The target is an SH3b domain-containing protein from an unclassified Pseudoalteromonas: MKRVVALLILLTSHAAISQQLDLGINFVNVDSLNVRELPNSNSKVVGKKIFRQGVDVLEYQGDWAKISFYNEGKVSMKWISASYLVKTRPDNKKNKYELNAIKEQIPRSSNEKAGYFLLYTEVVNGNFITLHERTSSASTGYTKTEFNCNTKQYRVLGYTERHIENIYFDDTPTNWAYSRQGSSKYDLINYVCSTKR

Our starting nanobody, numbered sequentially along its chain: QVQLVESGGGLVQAGGSLRLSCAASGSIAGARLMGWYRQAPGKQRELVAAIILGGDTYYADSVKGRFTLSRDNAKNTVYLQMNSLKPEDTAVYYCNVRTDGSYWGQGTQVTVSS

Computed backbone of the complex, before any changes:
């Protein structure tokens, strides 16, 4: 009796294990993917994801994936078609970071003791996209930031404390903001806009 | 790498309460998600409750008002208080923590008898 029950449990556990393997970070494998209010193609479109963008899949319902969706500083649960998701980020050499062998130190206007180092820059549609490291005695973190040198507004595209070669970002950006004088974002923007334009 | 250990499951009569605990072996600071899934026999694993980075807490419709998710950062522990339990709540409950990766506990059985 217990062995027969264990076999039935193993069969259901196999199906659950397959679904569990697909949960977590997945990547969009199409140019544009609608984010919808409900898990059907007739429901309201509330946003979009783009090619190679990461999404955090919370669960599946049929052909639909429920994701964490950040919009205007709020998080909600929304739906995307699962058929356009893949577990491994698709290749696209344009979006792959080319990291420098020598880290550029970002000068700080404050007395903060952590070190800040610019690792990567690119210009996309008139905005800078940067990757920088913050290193203190307690931790090392990496931040992907987008900003405009004319308006001085920025948003955070992602953050991780993992080793840089294993960087996976939540591609849900923060709202646009102005940096506070003396902040690390203020110093990042000033350094990049004065030295990389 | 984070290891998760669930506890607090067991057998309880309908209308009763249980408190599940999920102790993490490492730092859960900065986790994108901390929460509980459950899986009943013959059914798919479903999200029950989750604390999402940014302070929002999600509850499945079937448990709203009955279950409460909380955390104790000093103990690296996530709790699920389950009140007014129903036979439909019978499942294996799994803790899930998502940082740079996704980590799962071994599961704890909850059985609600009528």
């Amino acid at each position: 009796m217990k062995r027969v029950v264990a076999l039935l449990i193993l069969l259901t556990s196999h199906a659950a294990i397959s679904q569990q393997l697909d949960l977590g970070i997945n990547f969009v494998n199409v140019d544009s993917l609608n984010v919808r209010e409900l898990p059907n193609s007739n429901s309201k479109v509330v946003g979009k994801k783009i090619f190679r963008q990461g999404v955090d899949v919370l669960e599946y319902q049929g052909d639909w994936a429920k994701i964490s969706f950040y919009n205007e500083g709020k998080v909600s649960m929304k739906w995307i078609s699962a058929s356009y998701l893949v577990k491994t980020r698709p290749d696209n050499k344009k979006n792959k970071y080319e990291l420098n062998a020598i880290k550029e130190q970002i000068p700080r206007s404050s007395n903060e003791k952590a070190g800040y180092f610019l690792l990567y820059t690119e210009v996309v549609n008139g905005n800078f996209i940067t990757l920088h490291e913050r290193t203190s005695s307690a931790s090392t973190g990496y931040t992907k930031t987008e900003f405009n040198c004319n308006t001085k507004q920025y948003r955070v595209l992602g953050y991780t404390e993992r080793h840089i070669e294993n960087i996976y970002f939540d591609d849900t950006p923060t709202n646009w903001a102005y940096s506070r004088q003396g902040s690390s974002k203020y110093d990042l923007i000033n350094y990049v806009c004065s030295t990389k334009r | 790498q984070v290891q998760l250990v669930e506890s607090g499951g067991g057998l309880v009569q309908a209308g009763g309460s249980l408190r599940l605990s999920c102790a993490a072996s490492g730092s859960i600071a900065g986790a994108r998600l901390m929460g509980w899934y459950r899986q009943a026999p013959g059914k798919q694993r479903e999200l029950v409750a989750a604390i999402i980075l940014g302070g929002d807490t999600y509850y499945a419709d079937s448990v709203k008002g009955r279950f409460t998710l909380s955390r104790d950062n000093a103990k690296n522990t996530v709790y699920l208080q389950m009140n007014s339990l129903k036979p439909e709540d019978t499942a294996v409950y799994y803790c899930n923590v998502r940082t740079d990766g996704s980590y799962w506990g071994q599961g704890t059985q909850v059985t609600v008898s009528s």

Every structure and outcome here comes from computed predictions, not from measurement.

We begin in the binder's CDR3, with arginine 98 to lysine. According to the prediction, this swap makes the binder worse at holding the target. Arg98 forms a salt bridge with target Asp56 and a hydrogen bond to the backbone of target Val57. Lysine keeps the charge but yields no reliable pose, so charge alone seems insufficient. We keep arginine in the parent sequence, our best design so far.

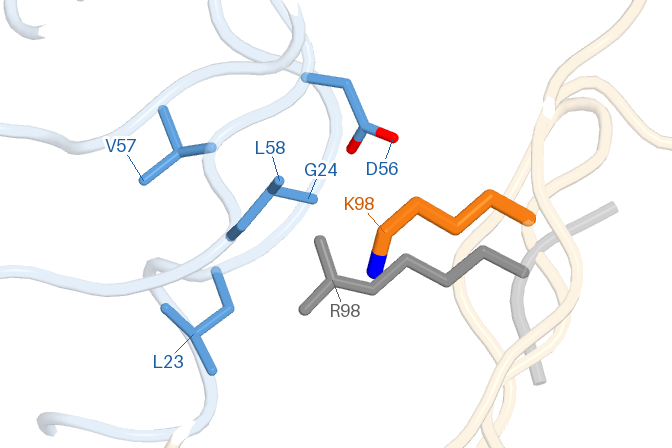
Arginine 98 (gray) to lysine (orange), with target residues including Asp56 and Val57 in blue. These views use one predicted model apiece and draw its polar contacts as dashes; the text goes by what most predictions agree on, which may be fewer bonds.

Arginine 98 to proline likely disfavors complex formation. Proline can make neither of arginine's polar bonds, and it constrains the backbone. Either could matter, but the variant's placement is too uncertain to tell.

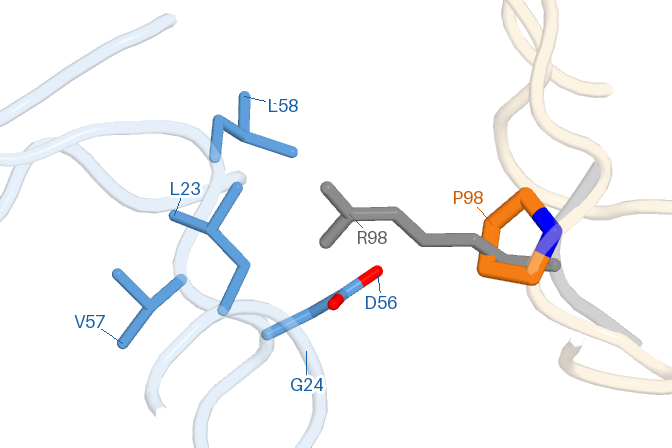
Arginine 98 to proline, overlaid on the parent pose near target Asp56 and Val57.

In CDR2, isoleucine 52 to threonine produces looser predicted binding than the parent sequence. Ile52 rests against target Val75 and Met77. We get no trustworthy pose for threonine, though a smaller, more polar side chain plausibly covers that greasy patch less well.

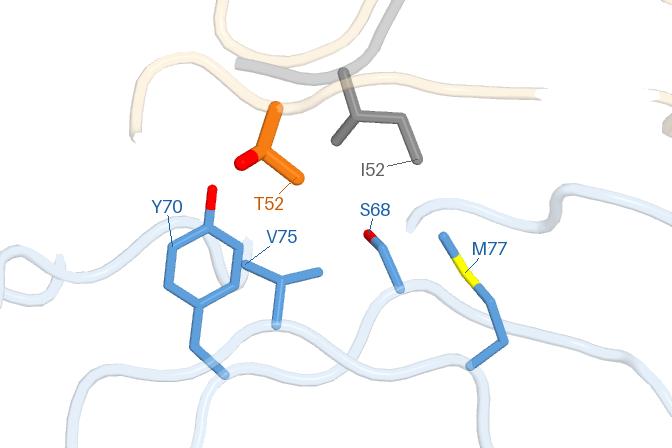
Isoleucine 52 to threonine, beside target Val75 and Met77.

Once we swap isoleucine 52 to tyrosine, the modelled interaction is strengthened. Tyrosine keeps both hydrophobic contacts and reaches target Ser68, packing against it and forming a hydrogen bond. The pose shifts, and the binder's own Asp56 gains a hydrogen bond to the backbone of target Val75. A large ring with a polar tip seems to suit this mixed surface, and Tyr52 joins the parent sequence.

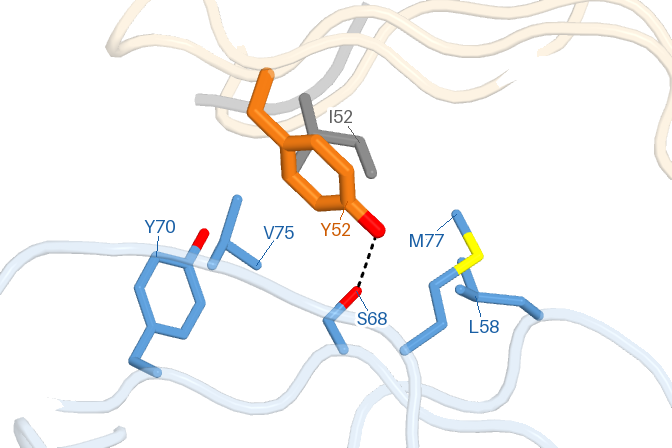
Isoleucine 52 to tyrosine, among target Ser68, Val75 and Met77.

With arginine 98 to leucine, the predicted affinity falls sharply, and no dependable pose emerges. Leucine cannot replace the bonds to target Asp56 and Val57, on which this parent sequence appears to rely.

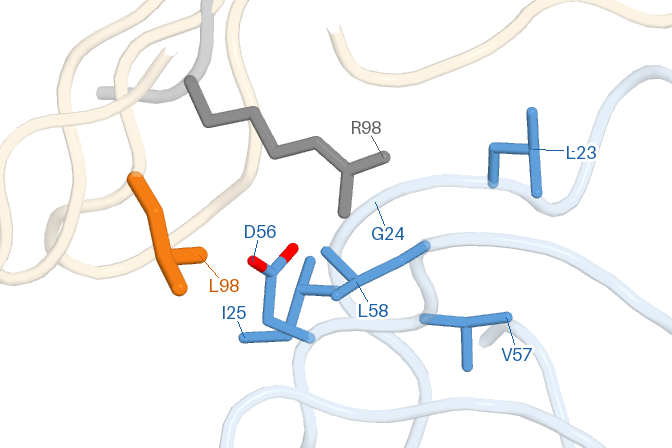
Arginine 98 to leucine, near target Ile25, Asp56 and Val57.

Now take aspartate 56 to lysine, in the binder's CDR2: the variant is predicted to underperform the parent sequence badly. Aspartate touches target Val75 and bonds to its backbone. The reversed charge might be repelled by nearby target Lys74, but without a credible pose that remains a guess.

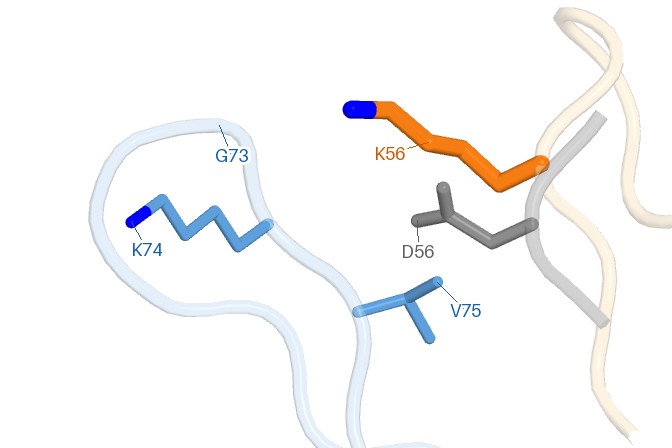
Binder aspartate 56 to lysine, beside target Lys74 and Val75.

Next come leucine 33 to valine in CDR1, with tyrosine 52 to phenylalanine and tyrosine 58 to aspartate in CDR2. According to the prediction, they make the binder much worse at holding the target. Leu33 only grazes the target, while Tyr52 bonds to target Ser68, and Tyr58 bonds to target Lys66 and leans on Met77. Both hydroxyls disappear, but the pose is unresolved and we cannot blame one swap.

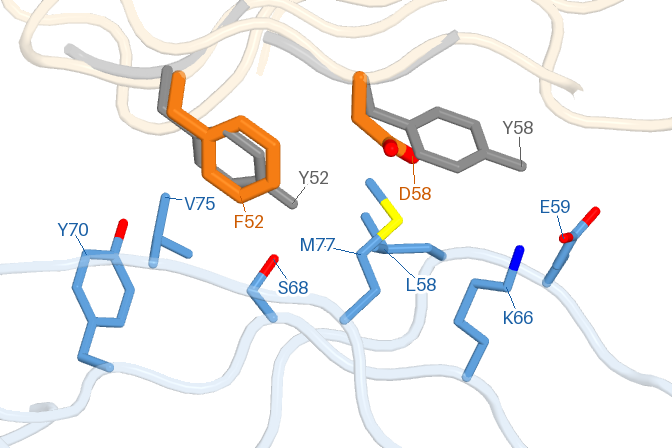
Tyrosine 52 to phenylalanine and tyrosine 58 to aspartate, overlaid on the parent pose near target Lys66, Ser68 and Met77.

Leucine 33 to arginine, together with arginine 98 to asparagine and serine 102 to threonine in CDR3, likely favors complex formation. Arg33 lies against target Asp56 and Leu58 and forms a salt bridge with that aspartate. Asn98 hydrogen-bonds to the same aspartate and touches target Ile25. Thr102, where serine had no steady partner, meets target Gly24 and bonds to the backbone of Ile25.

The binder shifts, losing the salt bridge from its Arg32 to target Asp56, the Tyr52 contact with target Met77 and the Tyr58 bond to target Lys66. Arg33 seems to take over the pairing of charges, although the credit belongs to the group. All three swaps enter the parent sequence.

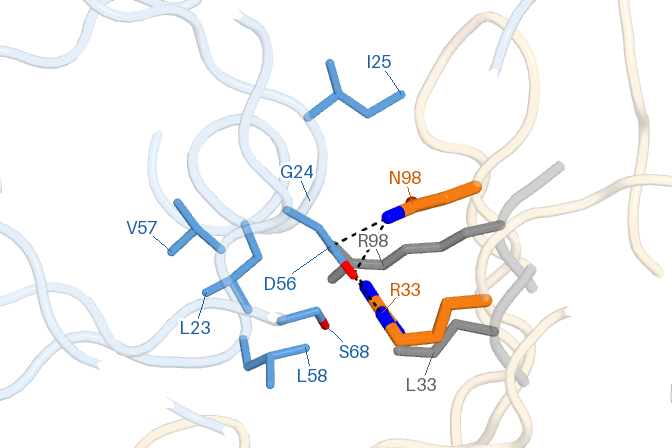
Arginine 98 to asparagine and leucine 33 to arginine, around target Ile25, Asp56 and Leu58.

Combining glycine 30 to serine, arginine 33 to leucine and aspartate 56 to valine in the binder produces looser predicted binding. Position 30 still has no steady contact. Leu33 touches target Asp56 without a salt bridge, and Val56 touches target Val75 without a hydrogen bond. In the shifted pose, binder Arg32 regains target Asp56, but framework Tyr37 loses its bond to the backbone of target Leu58. The losses seem to outweigh the gains.

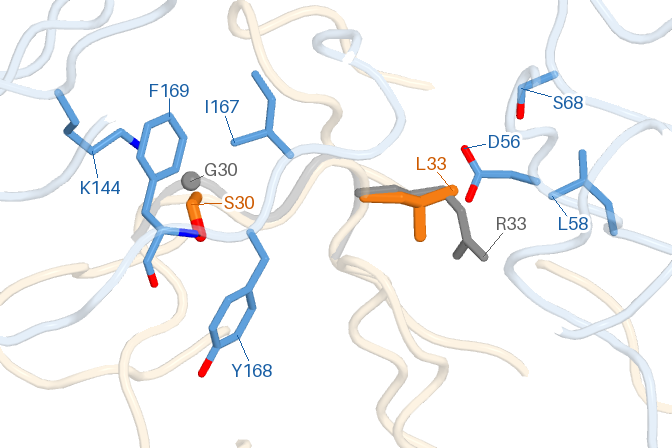
Arginine 33 to leucine and glycine 30 to serine, with the parent overlaid on the new pose and target Asp56 and Leu58 drawn.

Once we return tyrosine 52 to isoleucine, the modelled interaction is severely undermined. Isoleucine still touches target Ser68 and Val75, but loses the hydrogen bond to Ser68 and the contact with target Tyr70. Tyrosine's reach and hydroxyl probably explain the difference.

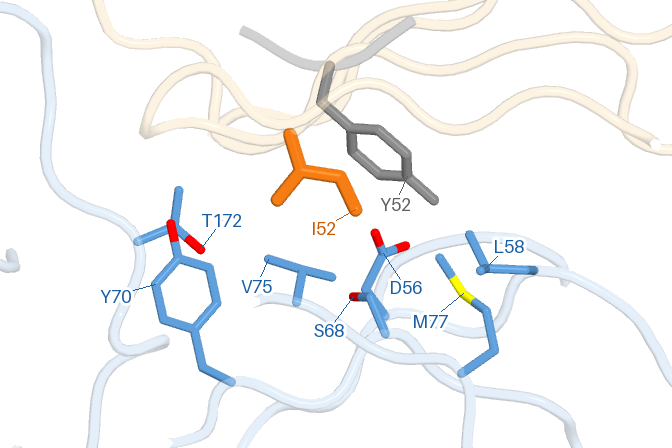
Tyrosine 52 to isoleucine, near target Ser68, Tyr70 and Val75.

With glycine 55 to valine in CDR2, the expected affinity falls steeply. Glycine has no steady contact, whereas valine meets target Gly73 and the binder moves. Binder Tyr37 and Asp56 lose their hydrogen bonds to the target backbone, and Arg33 leaves target Leu58. Perhaps the loop needs glycine's small size or flexibility.

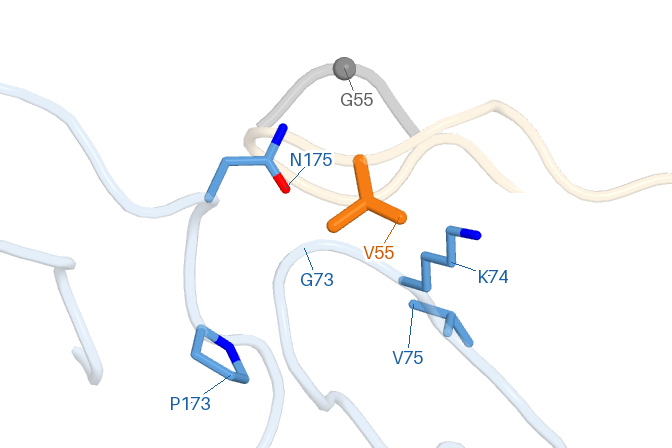
Glycine 55 to valine near target Gly73, with the parent overlaid on the new pose.

Consider alanine 29 to serine in CDR1: this variant is predicted to perform like the parent sequence. Serine adds a hydrogen bond to target Arg162 where alanine had no steady partner, and framework Gln44 adds one to target Gln19. These contacts bring no evident benefit, so Ala29 stays.

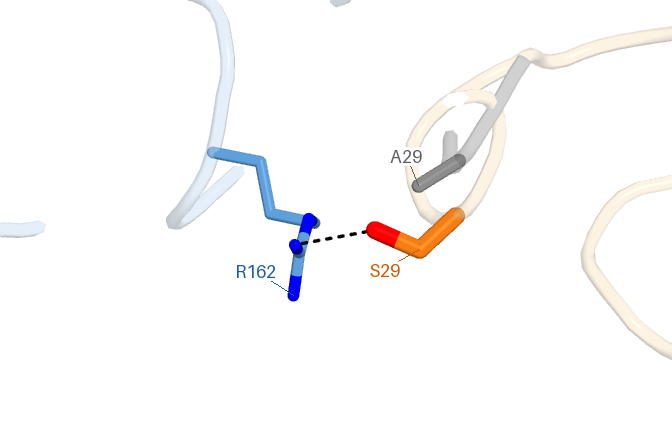
Alanine 29 to serine, beside target Arg162.

We now swap the binder's tyrosine 52 to aspartate, aspartate 56 to glutamate and aspartate 100 to glutamate. According to the prediction, the binder becomes far worse at holding the target. Binder Asp100 only brushes target Ile25, while the other two original residues engage the patch around target Val75. Trading a ring for a charge there is a plausible cause, but the swaps come together and give no convincing pose.

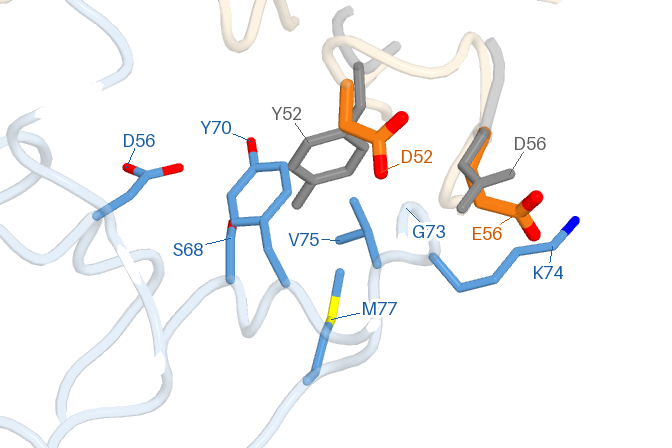
Binder tyrosine 52 to aspartate and aspartate 56 to glutamate, overlaid on the parent pose near target Ser68 and Val75.

Alanine 29 to aspartate likely disfavors complex formation. Neither residue touches the target consistently, so the contacts leave this result unexplained.

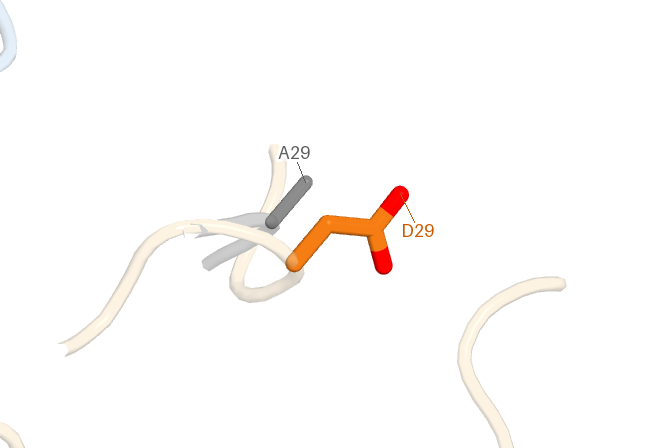
Alanine 29 to aspartate, with the parent overlaid on the new pose and no target residue close enough to draw.

Aspartate 56 to phenylalanine in the binder produces roughly equivalent predicted binding. The ring keeps the contact with target Val75 but gives up the backbone hydrogen bond. That bond may be dispensable, or packing may compensate. We keep aspartate.

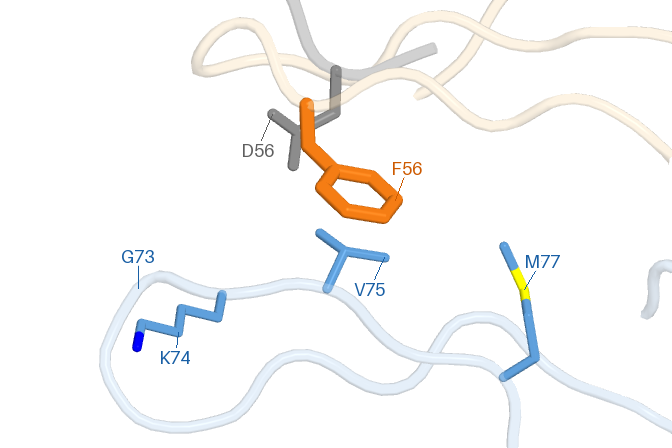
Binder aspartate 56 to phenylalanine, beside target Val75.

Once we swap asparagine 98 to leucine, the modelled interaction is strengthened. Leucine gives up the hydrogen bond to target Asp56 and nestles against that residue and Ile25. Framework Leu47 gains packing and a backbone hydrogen bond with target Glu59, and Tyr52 recovers target Met77. Binder Thr102 loses its hydrogen bond, and Arg33 loses packing against target Asp56 while keeping the salt bridge.

Why was leucine so costly here earlier? Then it displaced an arginine paired with target Asp56. Now Arg33 supplies that charge, which probably frees position 98 for packing. Leu98 joins the parent sequence.

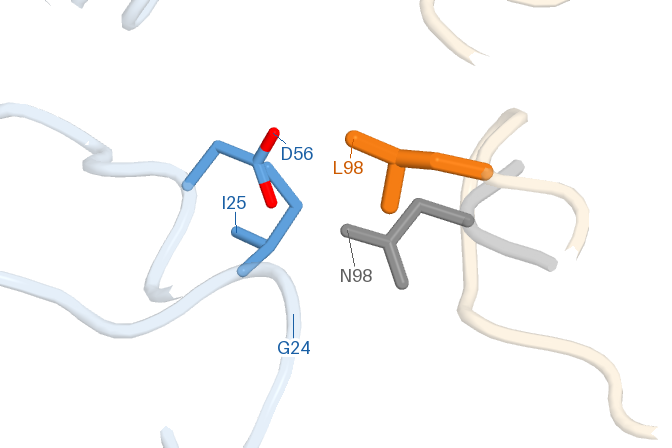
Asparagine 98 to leucine, near target Ile25 and Asp56.

With tyrosine 52 to isoleucine in this new parent sequence, the predicted affinity falls sharply. The bond to target Ser68 and the contact with Met77 vanish, binder Asp56 lets go of target Val75, and Leu47 loses its bond to target Glu59. A new backbone bond from binder Leu53 to target Tyr70 apparently cannot compensate.

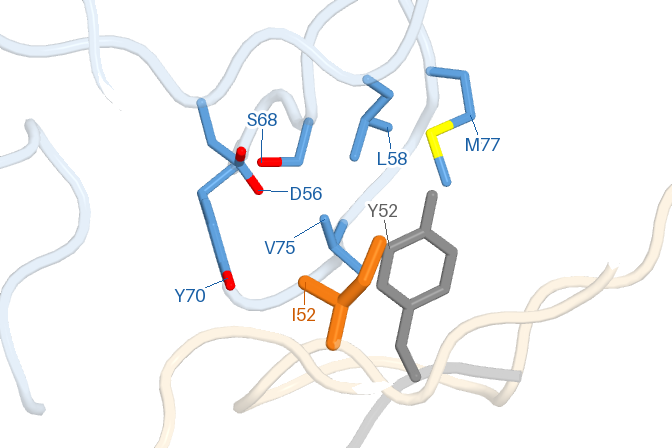
Tyrosine 52 to isoleucine, among target Ser68, Val75 and Met77.

Our best design therefore carries Arg33, Tyr52, Leu98 and Thr102: QVQLVESGGGLVQAGGSLRLSCAASGSIAGARRMGWYRQAPGKQRELVAAIYLGGDTYYADSVKGRFTLSRDNAKNTVYLQMNSLKPEDTAVYYCNVLTDGTYWGQGTQVTVSS

It is predicted to bind far better than the starting nanobody, with moderate confidence in the interface. Its Arg32 now forms salt bridges with target Asp170 and Asp171.

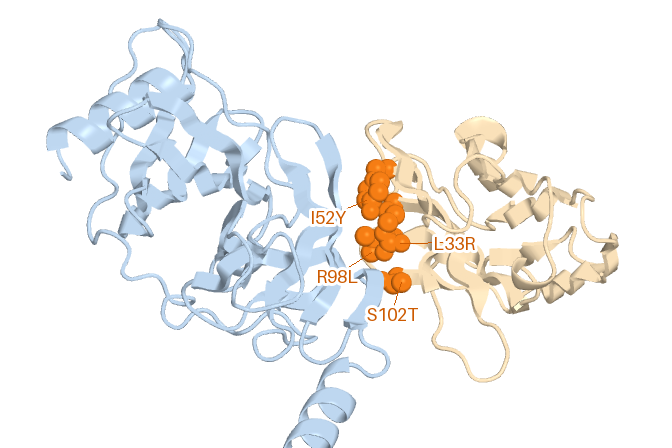
The final complex, with the target pale blue, the binder pale orange and the changed side chains as orange spheres.

So what does this target want? The predictions most clearly favor tyrosine at binder position 52, bonding to target Ser68 while covering Val75 and Met77. They also favor an arginine paired with target Asp56, here from position 33, and, with that in place, leucine at 98 against target Ile25. Binder Thr102, Tyr37, Leu47 and Trp104 line target Leu23, Gly24, Leu58 and Glu59, though none is tested alone. The predictions argue against smaller residues at binder position 52, valine in place of Gly55, lysine at 56, aspartate at 29, and removing Arg98 without compensating changes nearby.